Designing a minibinder for a bacterial heavy metal transport/detoxification protein

Target sequence: MSSHSGVQVKLADVHLCCQGCVDAVNTALMSVDGVDSGCDREKGTVTFTANDATTARMALDALAAAGFYGKSDNTQLTMRAVGDLPEGKVNSLKVSGIHNCCAPCCEAIKGAIATVDGVSGDTAKPRATTFEVTGNFSAAALIKAFNAAGFSARVE

Starting binder: NNKLYESLTYDEQFKFFHEELGISEETFDKILVENFDEWYEKKKKMSVEEFKKWGIKFLREKLNA

The two are predicted to dock like this:
Amino acid sequence: MSSHSGVQVKLADVHLCCQGCVDAVNTALMSVDGVDSGCDREKGTVTFTANDATTARMALDALAAAGFYGKSDNTQLTMRAVGDLPEGKVNSLKVSGIHNCCAPCCEAIKGAIATVDGVSGDTAKPRATTFEVTGNFSAAALIKAFNAAGFSARVE
Amino acid sequence: NNKLYESLTYDEQFKFFHEELGISEETFDKILVENFDEWYEKKKKMSVEEFKKWGIKFLREKLNA
Repeated sequence: MSSHSGVQVKLADVHLCCQGCVDAVNTALMSVDGVDSGCDREKGTVTFTANDATTARMALDALAAAGFYGKSDNTQLTMRAVGDLPEGKVNSLKVSGIHNCCAPCCEAIKGAIATVDGVSGDTAKPRATTFEVTGNFSAAALIKAFNAAGFSARVE
Repeated sequence: NNKLYESLTYDEQFKFFHEELGISEETFDKILVENFDEWYEKKKKMSVEEFKKWGIKFLREKLNA
């Protein structure tokens, strides 16, 4: 146990349905020097301690790049918002960068998509990190649904 | 209290089928990935009790194939 404290962040509502999710989170955070972390799979939480705020930001960005999203207990260190979303409703959207390693990941992704008003279908399959969503729906609503389910994703 | 659950979580599914069949998590996940559409459809359409019975038969077939 270190006597030197750093910046601690606790992320809630992270998608941690399987060992593959836990392994991917650990891999993403291990890529950032100066971070100690832990997952609680049952509670869906990721906690890390970073040497400073810059390192904490790098850790959050690494998690997002790996396709995870969590609600931070630190208002100064939150997951980045997805920029450049189409305004209004779209009929088709390509989703990429989402964590989808296993059957329960894909089930959770489809569950999140199903909450979005106006969606008529999707092509998500396990182990596919790129797929399409079709219908007449808001891109912002889709991203919000993914984030609520513990996923980070990009759209185009 | 199965009537209060909307559906089985992955952990609940694995725990049940592991206890019934001795299936490893690696093998369980592989079968579910390879057969996702059928597994997902059955889980959505069946009661928890029906799904458990169907799942045992389905997994036994895949393990013995």

All structures here are computed, and every verdict on binding comes from a predicted interface rather than a measurement.

Round 1. Binder residues E25 and D29, in the second helix, only graze the target, E25 at R41 and D29 at C102, A103 and P104. Does E25->R/D29->E improve binding? Result: No, it is predicted to be roughly neutral, and the starting design remains the parent. R25 finds no lasting partner, while the longer E29 forms a salt bridge with target R127. That gain may offset the loss of an acid near R41.

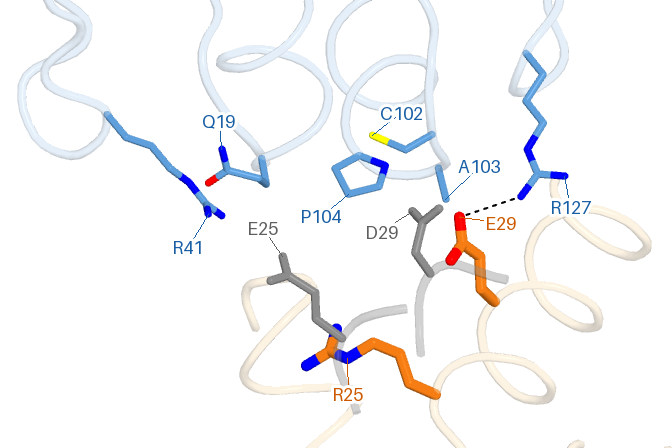
D29->E and E25->R near target R41, C102, A103, P104 and R127, with old side chains gray, new ones orange and target residues blue. The close-ups each come from a single predicted structure, whose polar contacts are dashed; a bond that most other predictions lack is treated as absent in the text.

Round 2. Y10, in the binder's first helix, rests on target P104, and E25 brushes target R41. Should Y10->L/E25->S be adopted? Result: It is optional; predicted binding seems unaffected, and the parent stays. L10 touches both P104 and E107, S25 holds nothing, and binder D29 pairs with target R127. An aromatic ring appears dispensable at position 10.

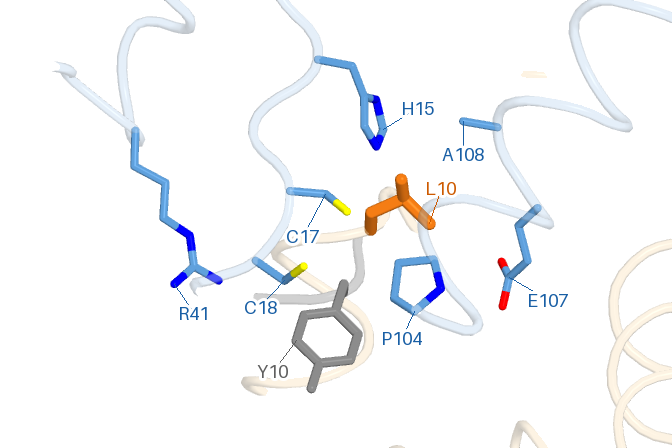
Y10->L near target C17, P104 and E107.

Round 3. Binder D29 skims target C102, A103 and P104, and K43, further along the helix, pairs with target E107. Is D29->F/K43->M expected to keep, gain or lose binding? Result: It is likely to lose binding and is set aside. No reliable pose emerges. Methionine cannot form a salt bridge, and phenylalanine may crowd position 29, so either could be responsible.

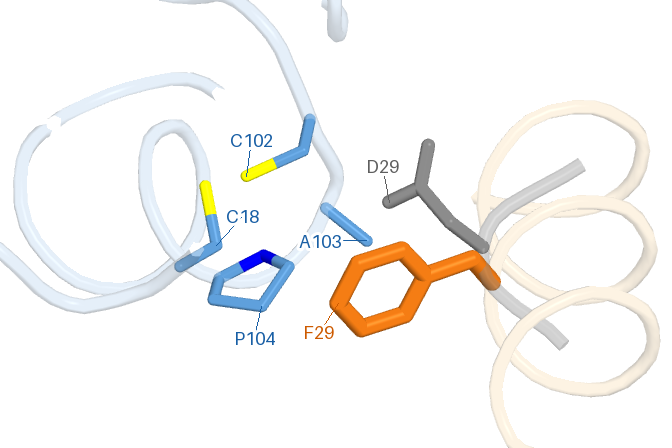
D29->F near target C102, A103 and P104.

Round 4. Binder Y10 meets target P104, while F36, in the second helix, nestles among target A103, C106, E107, K110 and P126. Does Y10->M/F36->L improve binding? Result: No, it makes predicted binding worse and is dropped. The binder's placement becomes uncertain. Leucine may fill the space around position 36 less well than a flat ring, though M10 could contribute.

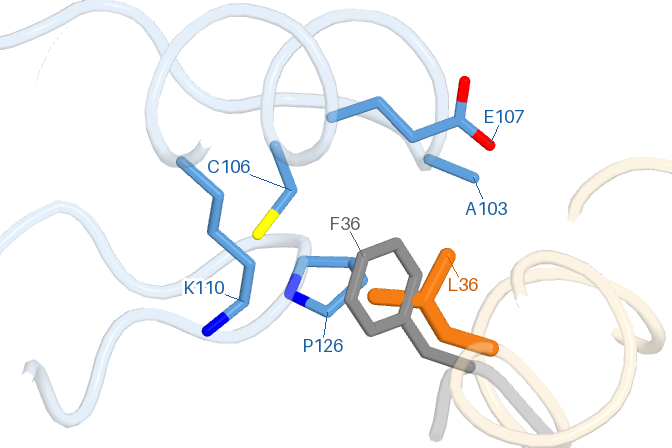
F36->L among target A103, C106, E107, K110 and P126.

Round 5. Binder Y10 lies against target P104, and Y40, a turn beyond F36, against target E107 and K110. Should Y10->I/Y40->W be adopted? Result: Yes; it seems to boost predicted binding and becomes the parent. I10 touches P104 and E107, and W40 keeps the tyrosine's partners. Binder Q13 now hydrogen-bonds to E107, while D29 bonds to the target's A103 backbone and pairs with R127. The larger ring may better cover the carbon stems of E107 and K110, but the two changes cannot be separated.

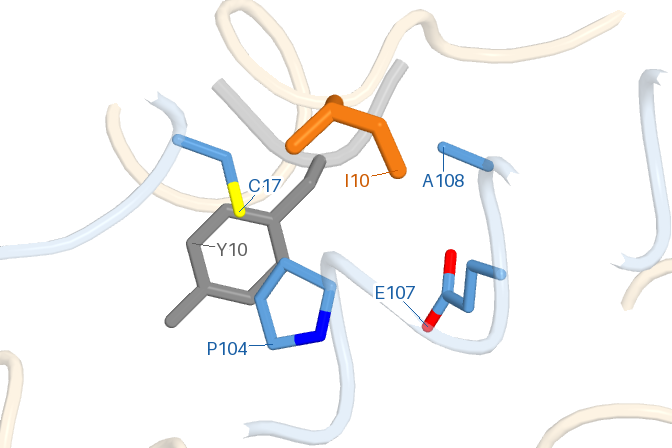
Y10->I near target C17, P104 and E107, with the old binder laid onto the new pose.

Round 6. In this parent, binder E25 forms a salt bridge with target R41, and D37 forms one with target K125. Would E25->D/D37->S keep, gain or lose binding? Result: It is likely to lose a great deal and is discarded. The model cannot place it with confidence. Aspartate has less reach and serine has no charge, so both bridges may suffer.

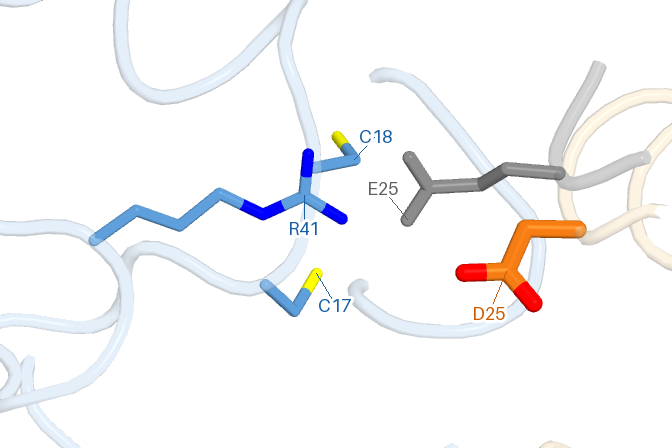
E25->D near target C17, C18 and R41.

Round 7. Binder I10 touches target P104 and E107, while F14, a turn away, makes no stable contact. Does I10->L/F14->Y improve binding? Result: Yes, it is predicted to, and it becomes the parent. L10 keeps the same partners, and Y14 still has none. The contacts do not explain the gain.

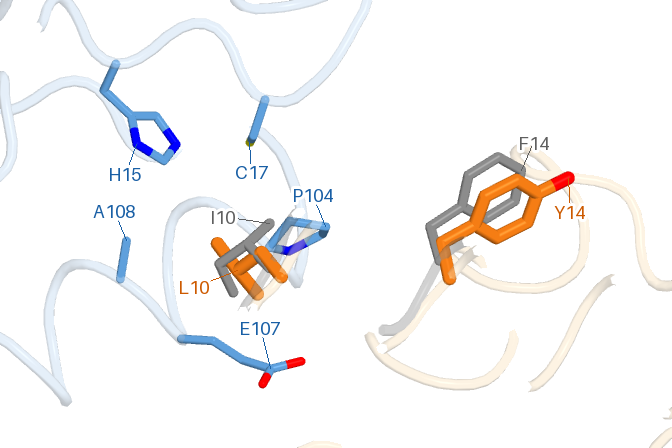
I10->L and F14->Y near target H15, C17, P104 and E107.

Round 8. L4, in a binder loop, has no regular partner, and V33, in the second helix, leans on target A103 and P126. Should L4->Y/V33->E be adopted? Result: No; it seems to undermine predicted binding. Y4 reaches target G111, and E33 touches P126 and pairs with R127. Binder D29 shifts onto target P104, giving up C102 and its bond to the A103 backbone. The new contacts may not repay that shift, or the bulkier Y4 may carry its own cost.

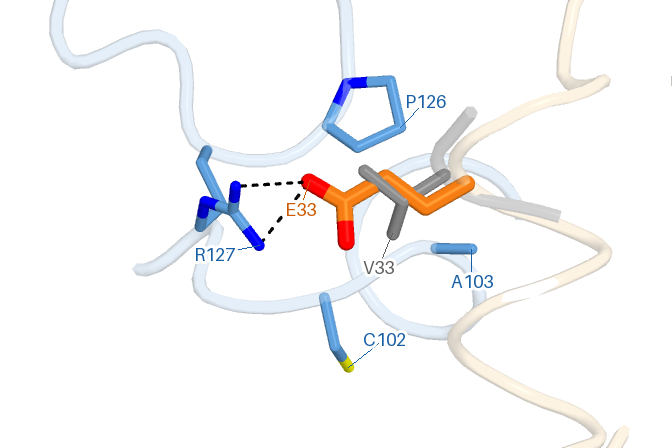
V33->E near target C102, A103, P126 and R127.

Round 9. Binder L10 contacts target P104 and E107, and V33 contacts target A103 and P126. Is L10->I/V33->E expected to keep, gain or lose binding? Result: It is likely to gain binding and becomes the parent. I10 adds target C17, while E33 lies along P126 and R127 and forms a salt bridge with the arginine. Binder Y14 now reaches P104, and W40 reaches G111. D29 shifts just as in round 8, so neither that shift nor E33 is necessarily harmful. The broader packing may explain the gain.

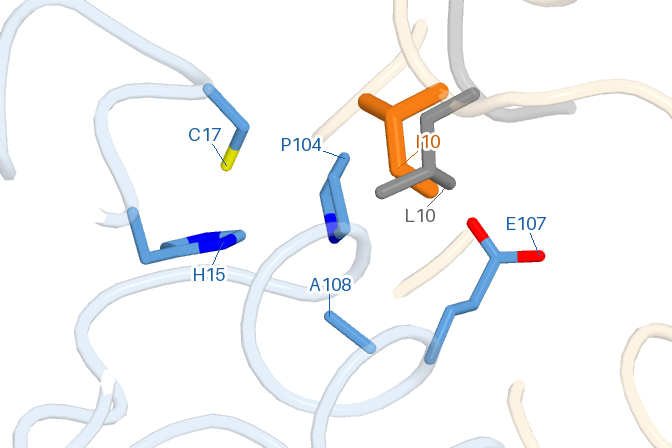
L10->I near target C17, P104 and E107.

Round 10. Binder E25 pairs with target R41, and D29 rests on target P104. Does E25->R/D29->E improve binding in this parent? Result: No, it makes predicted binding much worse and is dropped. R25 puts a positive charge close to R41, and E29 stays on P104. Binder I10 loses C17 and E107, and Y14 loses P104. These changes were neutral in round 1, probably because E25 had no bridge to lose and E29 gained one.

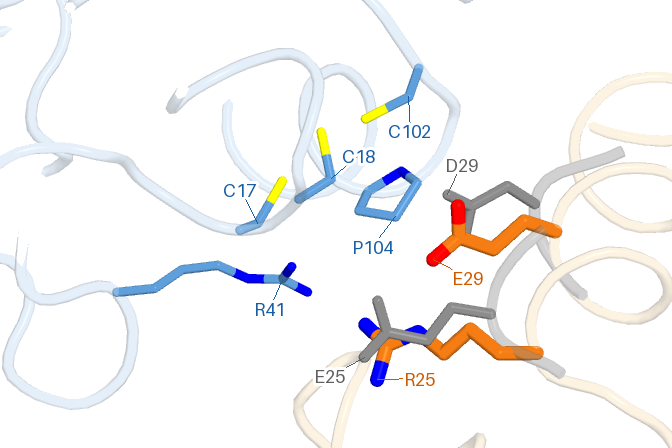
D29->E and E25->R near target C18, R41, C102 and P104.

Round 11. Binder E33 lies against target P126 and pairs with R127, while K43 pairs with target E107. Should E33->N/K43->R be adopted? Result: No; it seems to undermine predicted binding severely. No dependable pose is found. Asparagine gives up the charge facing R127, and arginine, though still positive, may fit differently from lysine.

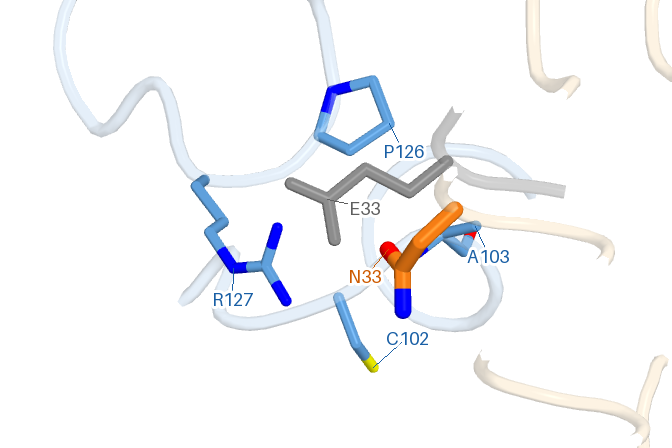
E33->N near target A103, P126 and R127.

Round 12. Binder F36 sits among target A103, C106, E107, K110 and P126, and W40 covers E107, K110 and G111. Would F36->Y/W40->F keep, gain or lose binding? Result: It is likely to lose heavily and is set aside. Its position on the target is unresolved. Both residues stay aromatic, but an added hydroxyl may not fit at 36, and a smaller ring covers less at 40.

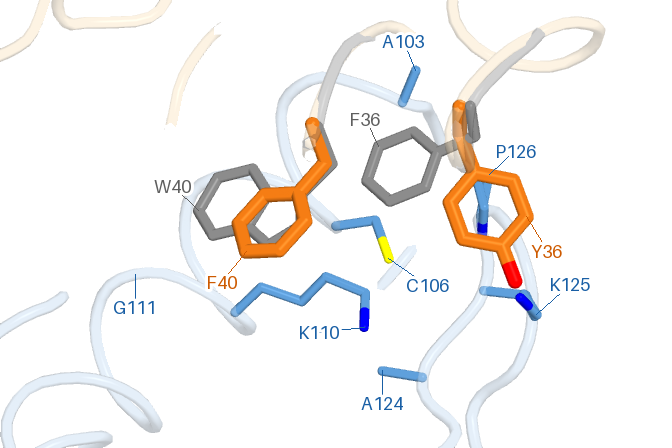
F36->Y and W40->F near target C106, K110, G111 and P126, with the variant laid onto the parent's pose.

Round 13. Binder Y14 touches target P104, and K43 pairs with target E107. Does Y14->F/K43->E improve binding? Result: No, predicted binding is far worse, and the parent stays. The binder adopts a different pose, with F14 making no firm contact and E43 just brushing target A103. Repulsion between an acid at 43 and E107 is a plausible cause, although F14 may share the blame.

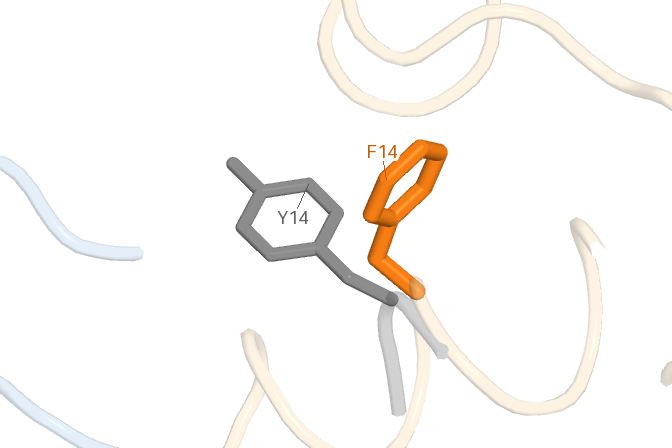
Y14->F with the old binder laid onto the new pose and no target residue close enough to draw.

Round 14. Binder L4 grazes target A114, and Y14 rests on target P104. Should L4->I/Y14->A be adopted? Result: No; it seems to weaken predicted binding greatly. Neither new residue holds the target. Binder I10 loses C17 and L32 loses A103, although K43 settles against E107. Removing the ring at 14 may loosen the surrounding packing, but I4 is not cleared.

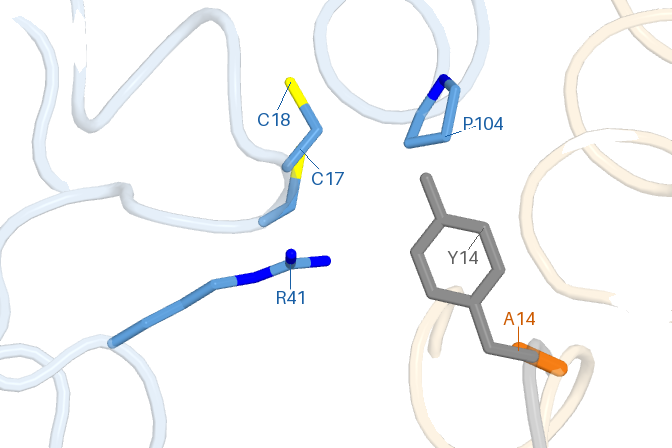
Y14->A near target C17, C18, R41 and P104.

Round 15. Binder E25 pairs with target R41, and E33 pairs with target R127 beside P126. Is E25->Y/E33->W expected to keep, gain or lose binding? Result: A large loss is likely, and it is discarded. The model gives no trustworthy arrangement. Rings can stack against arginine, but here they apparently cannot replace the two acids.

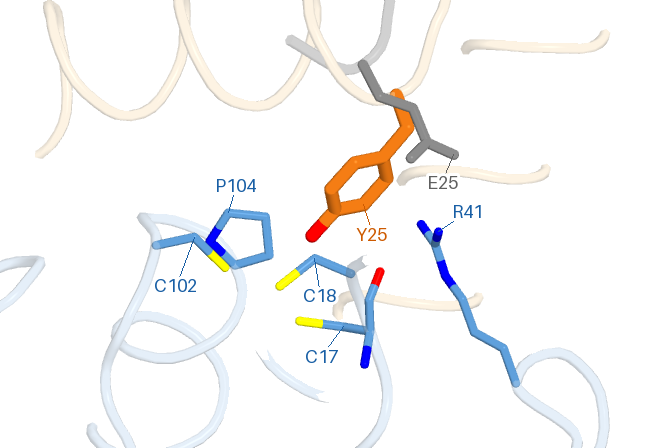
E25->Y near target C17, C18 and R41.

Round 16. Binder D29 touches target P104, and W39, in the same helix, hydrogen-bonds to target E107. Does D29->L/W39->K improve binding? Result: No, it makes predicted binding far worse and is dropped. The binder cannot be placed reliably. Lysine could in principle pair with E107, but losing tryptophan's bulk, or the acid at 29, may matter more.

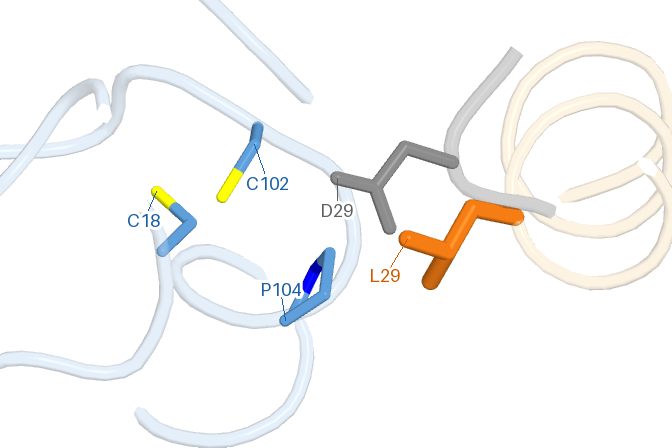
D29->L near target C18, C102 and P104.

Round 17. Binder L32 meets target A103, as does F36, which also reaches C106, E107, K110 and P126. Should L32->Y/F36->H be adopted? Result: No; it seems to undermine predicted binding badly. No convincing pose remains. Tyrosine may crowd A103, and the smaller, more polar histidine may be a poor match for the site around F36.

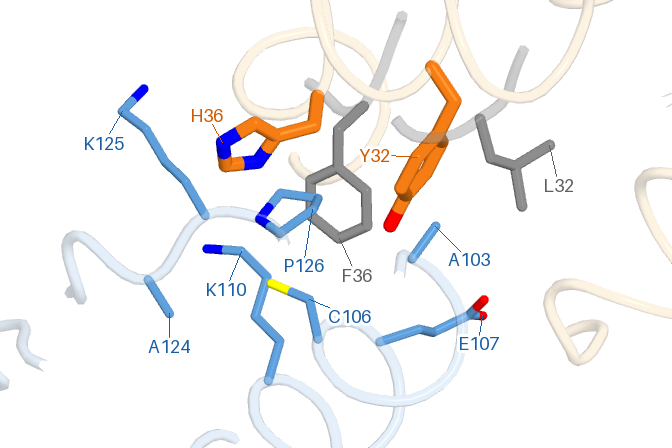
F36->H and L32->Y near target A103, C106, K110 and P126.

Round 18. Binder Y14 lies on target P104, and W40 spans target E107, K110 and G111. Would Y14->F/W40->Y keep, gain or lose binding? Result: It is likely to lose much of its binding and is set aside. The pose is uncertain. Both changes restore starting residues, which suggests that Y14, W40 or both support the parent's fit.

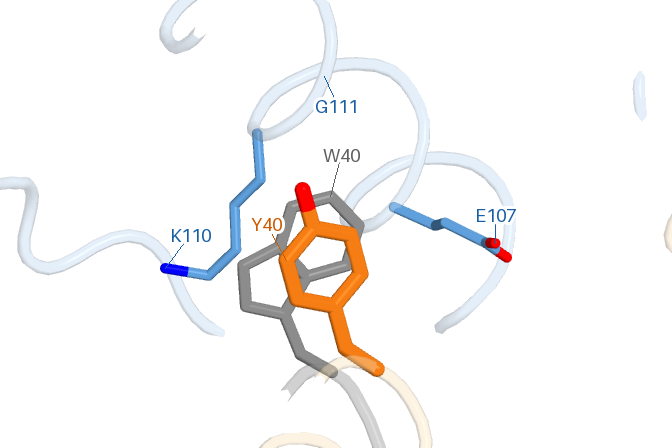
W40->Y near target E107, K110 and G111.

Round 19. Binder D29 contacts target P104, and W40 contacts target E107, K110 and G111. Does D29->M/W40->Y improve binding? Result: No, predicted binding falls sharply, and the parent stays. Again the model settles on no clear pose. Every replacement of W40 accompanies a large loss, which points to the larger ring, though it is never changed alone.

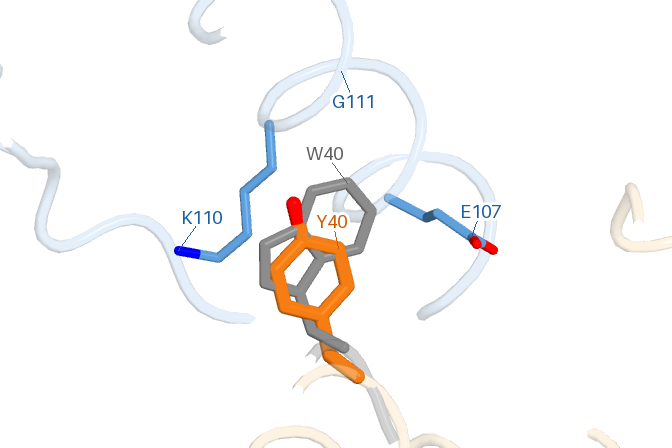
W40->Y beside target E107, K110 and G111.

The best design is the one from round 9. It differs from the start by Y10->I/F14->Y/V33->E/Y40->W, has a confidently modelled interface and is predicted to bind far better.

Final binder: NNKLYESLTIDEQYKFFHEELGISEETFDKILEENFDEWWEKKKKMSVEEFKKWGIKFLREKLNA

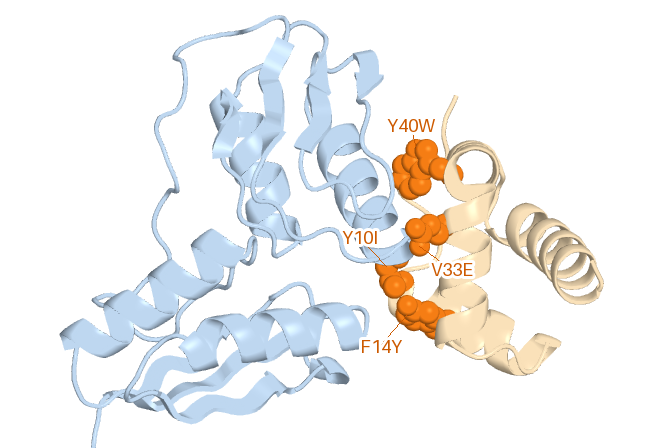
The final complex, with the target pale blue, the binder pale orange and the side chains that differ from the start as orange spheres.

What does this target want from a binder? The predictions favor nonpolar packing along the target helix that runs from A103 to G111. Binder F36 supplies a plain aromatic ring between that helix and P126, W40 spreads a larger one over E107, K110 and G111, and L32 covers A103. From the first helix, a branched aliphatic residue at 10 (isoleucine in the best design) and tyrosine at 14 meet P104, as does the short acid D29 from the second.

Around this core, the predictions favor matched charges: binder E25 with target R41, E33 with R127, D37 with K125, and K43 with E107. Binder Q13 and W39 also donate hydrogen bonds to E107.

They argue against setting like charges opposite established salt bridges, trading the acids for hydrophobic residues, altering F36, or shrinking the side chains at 14 and 40. Because every round changes two residues, these preferences are inferences, and a pair of changes that is neutral in one parent can be costly in another.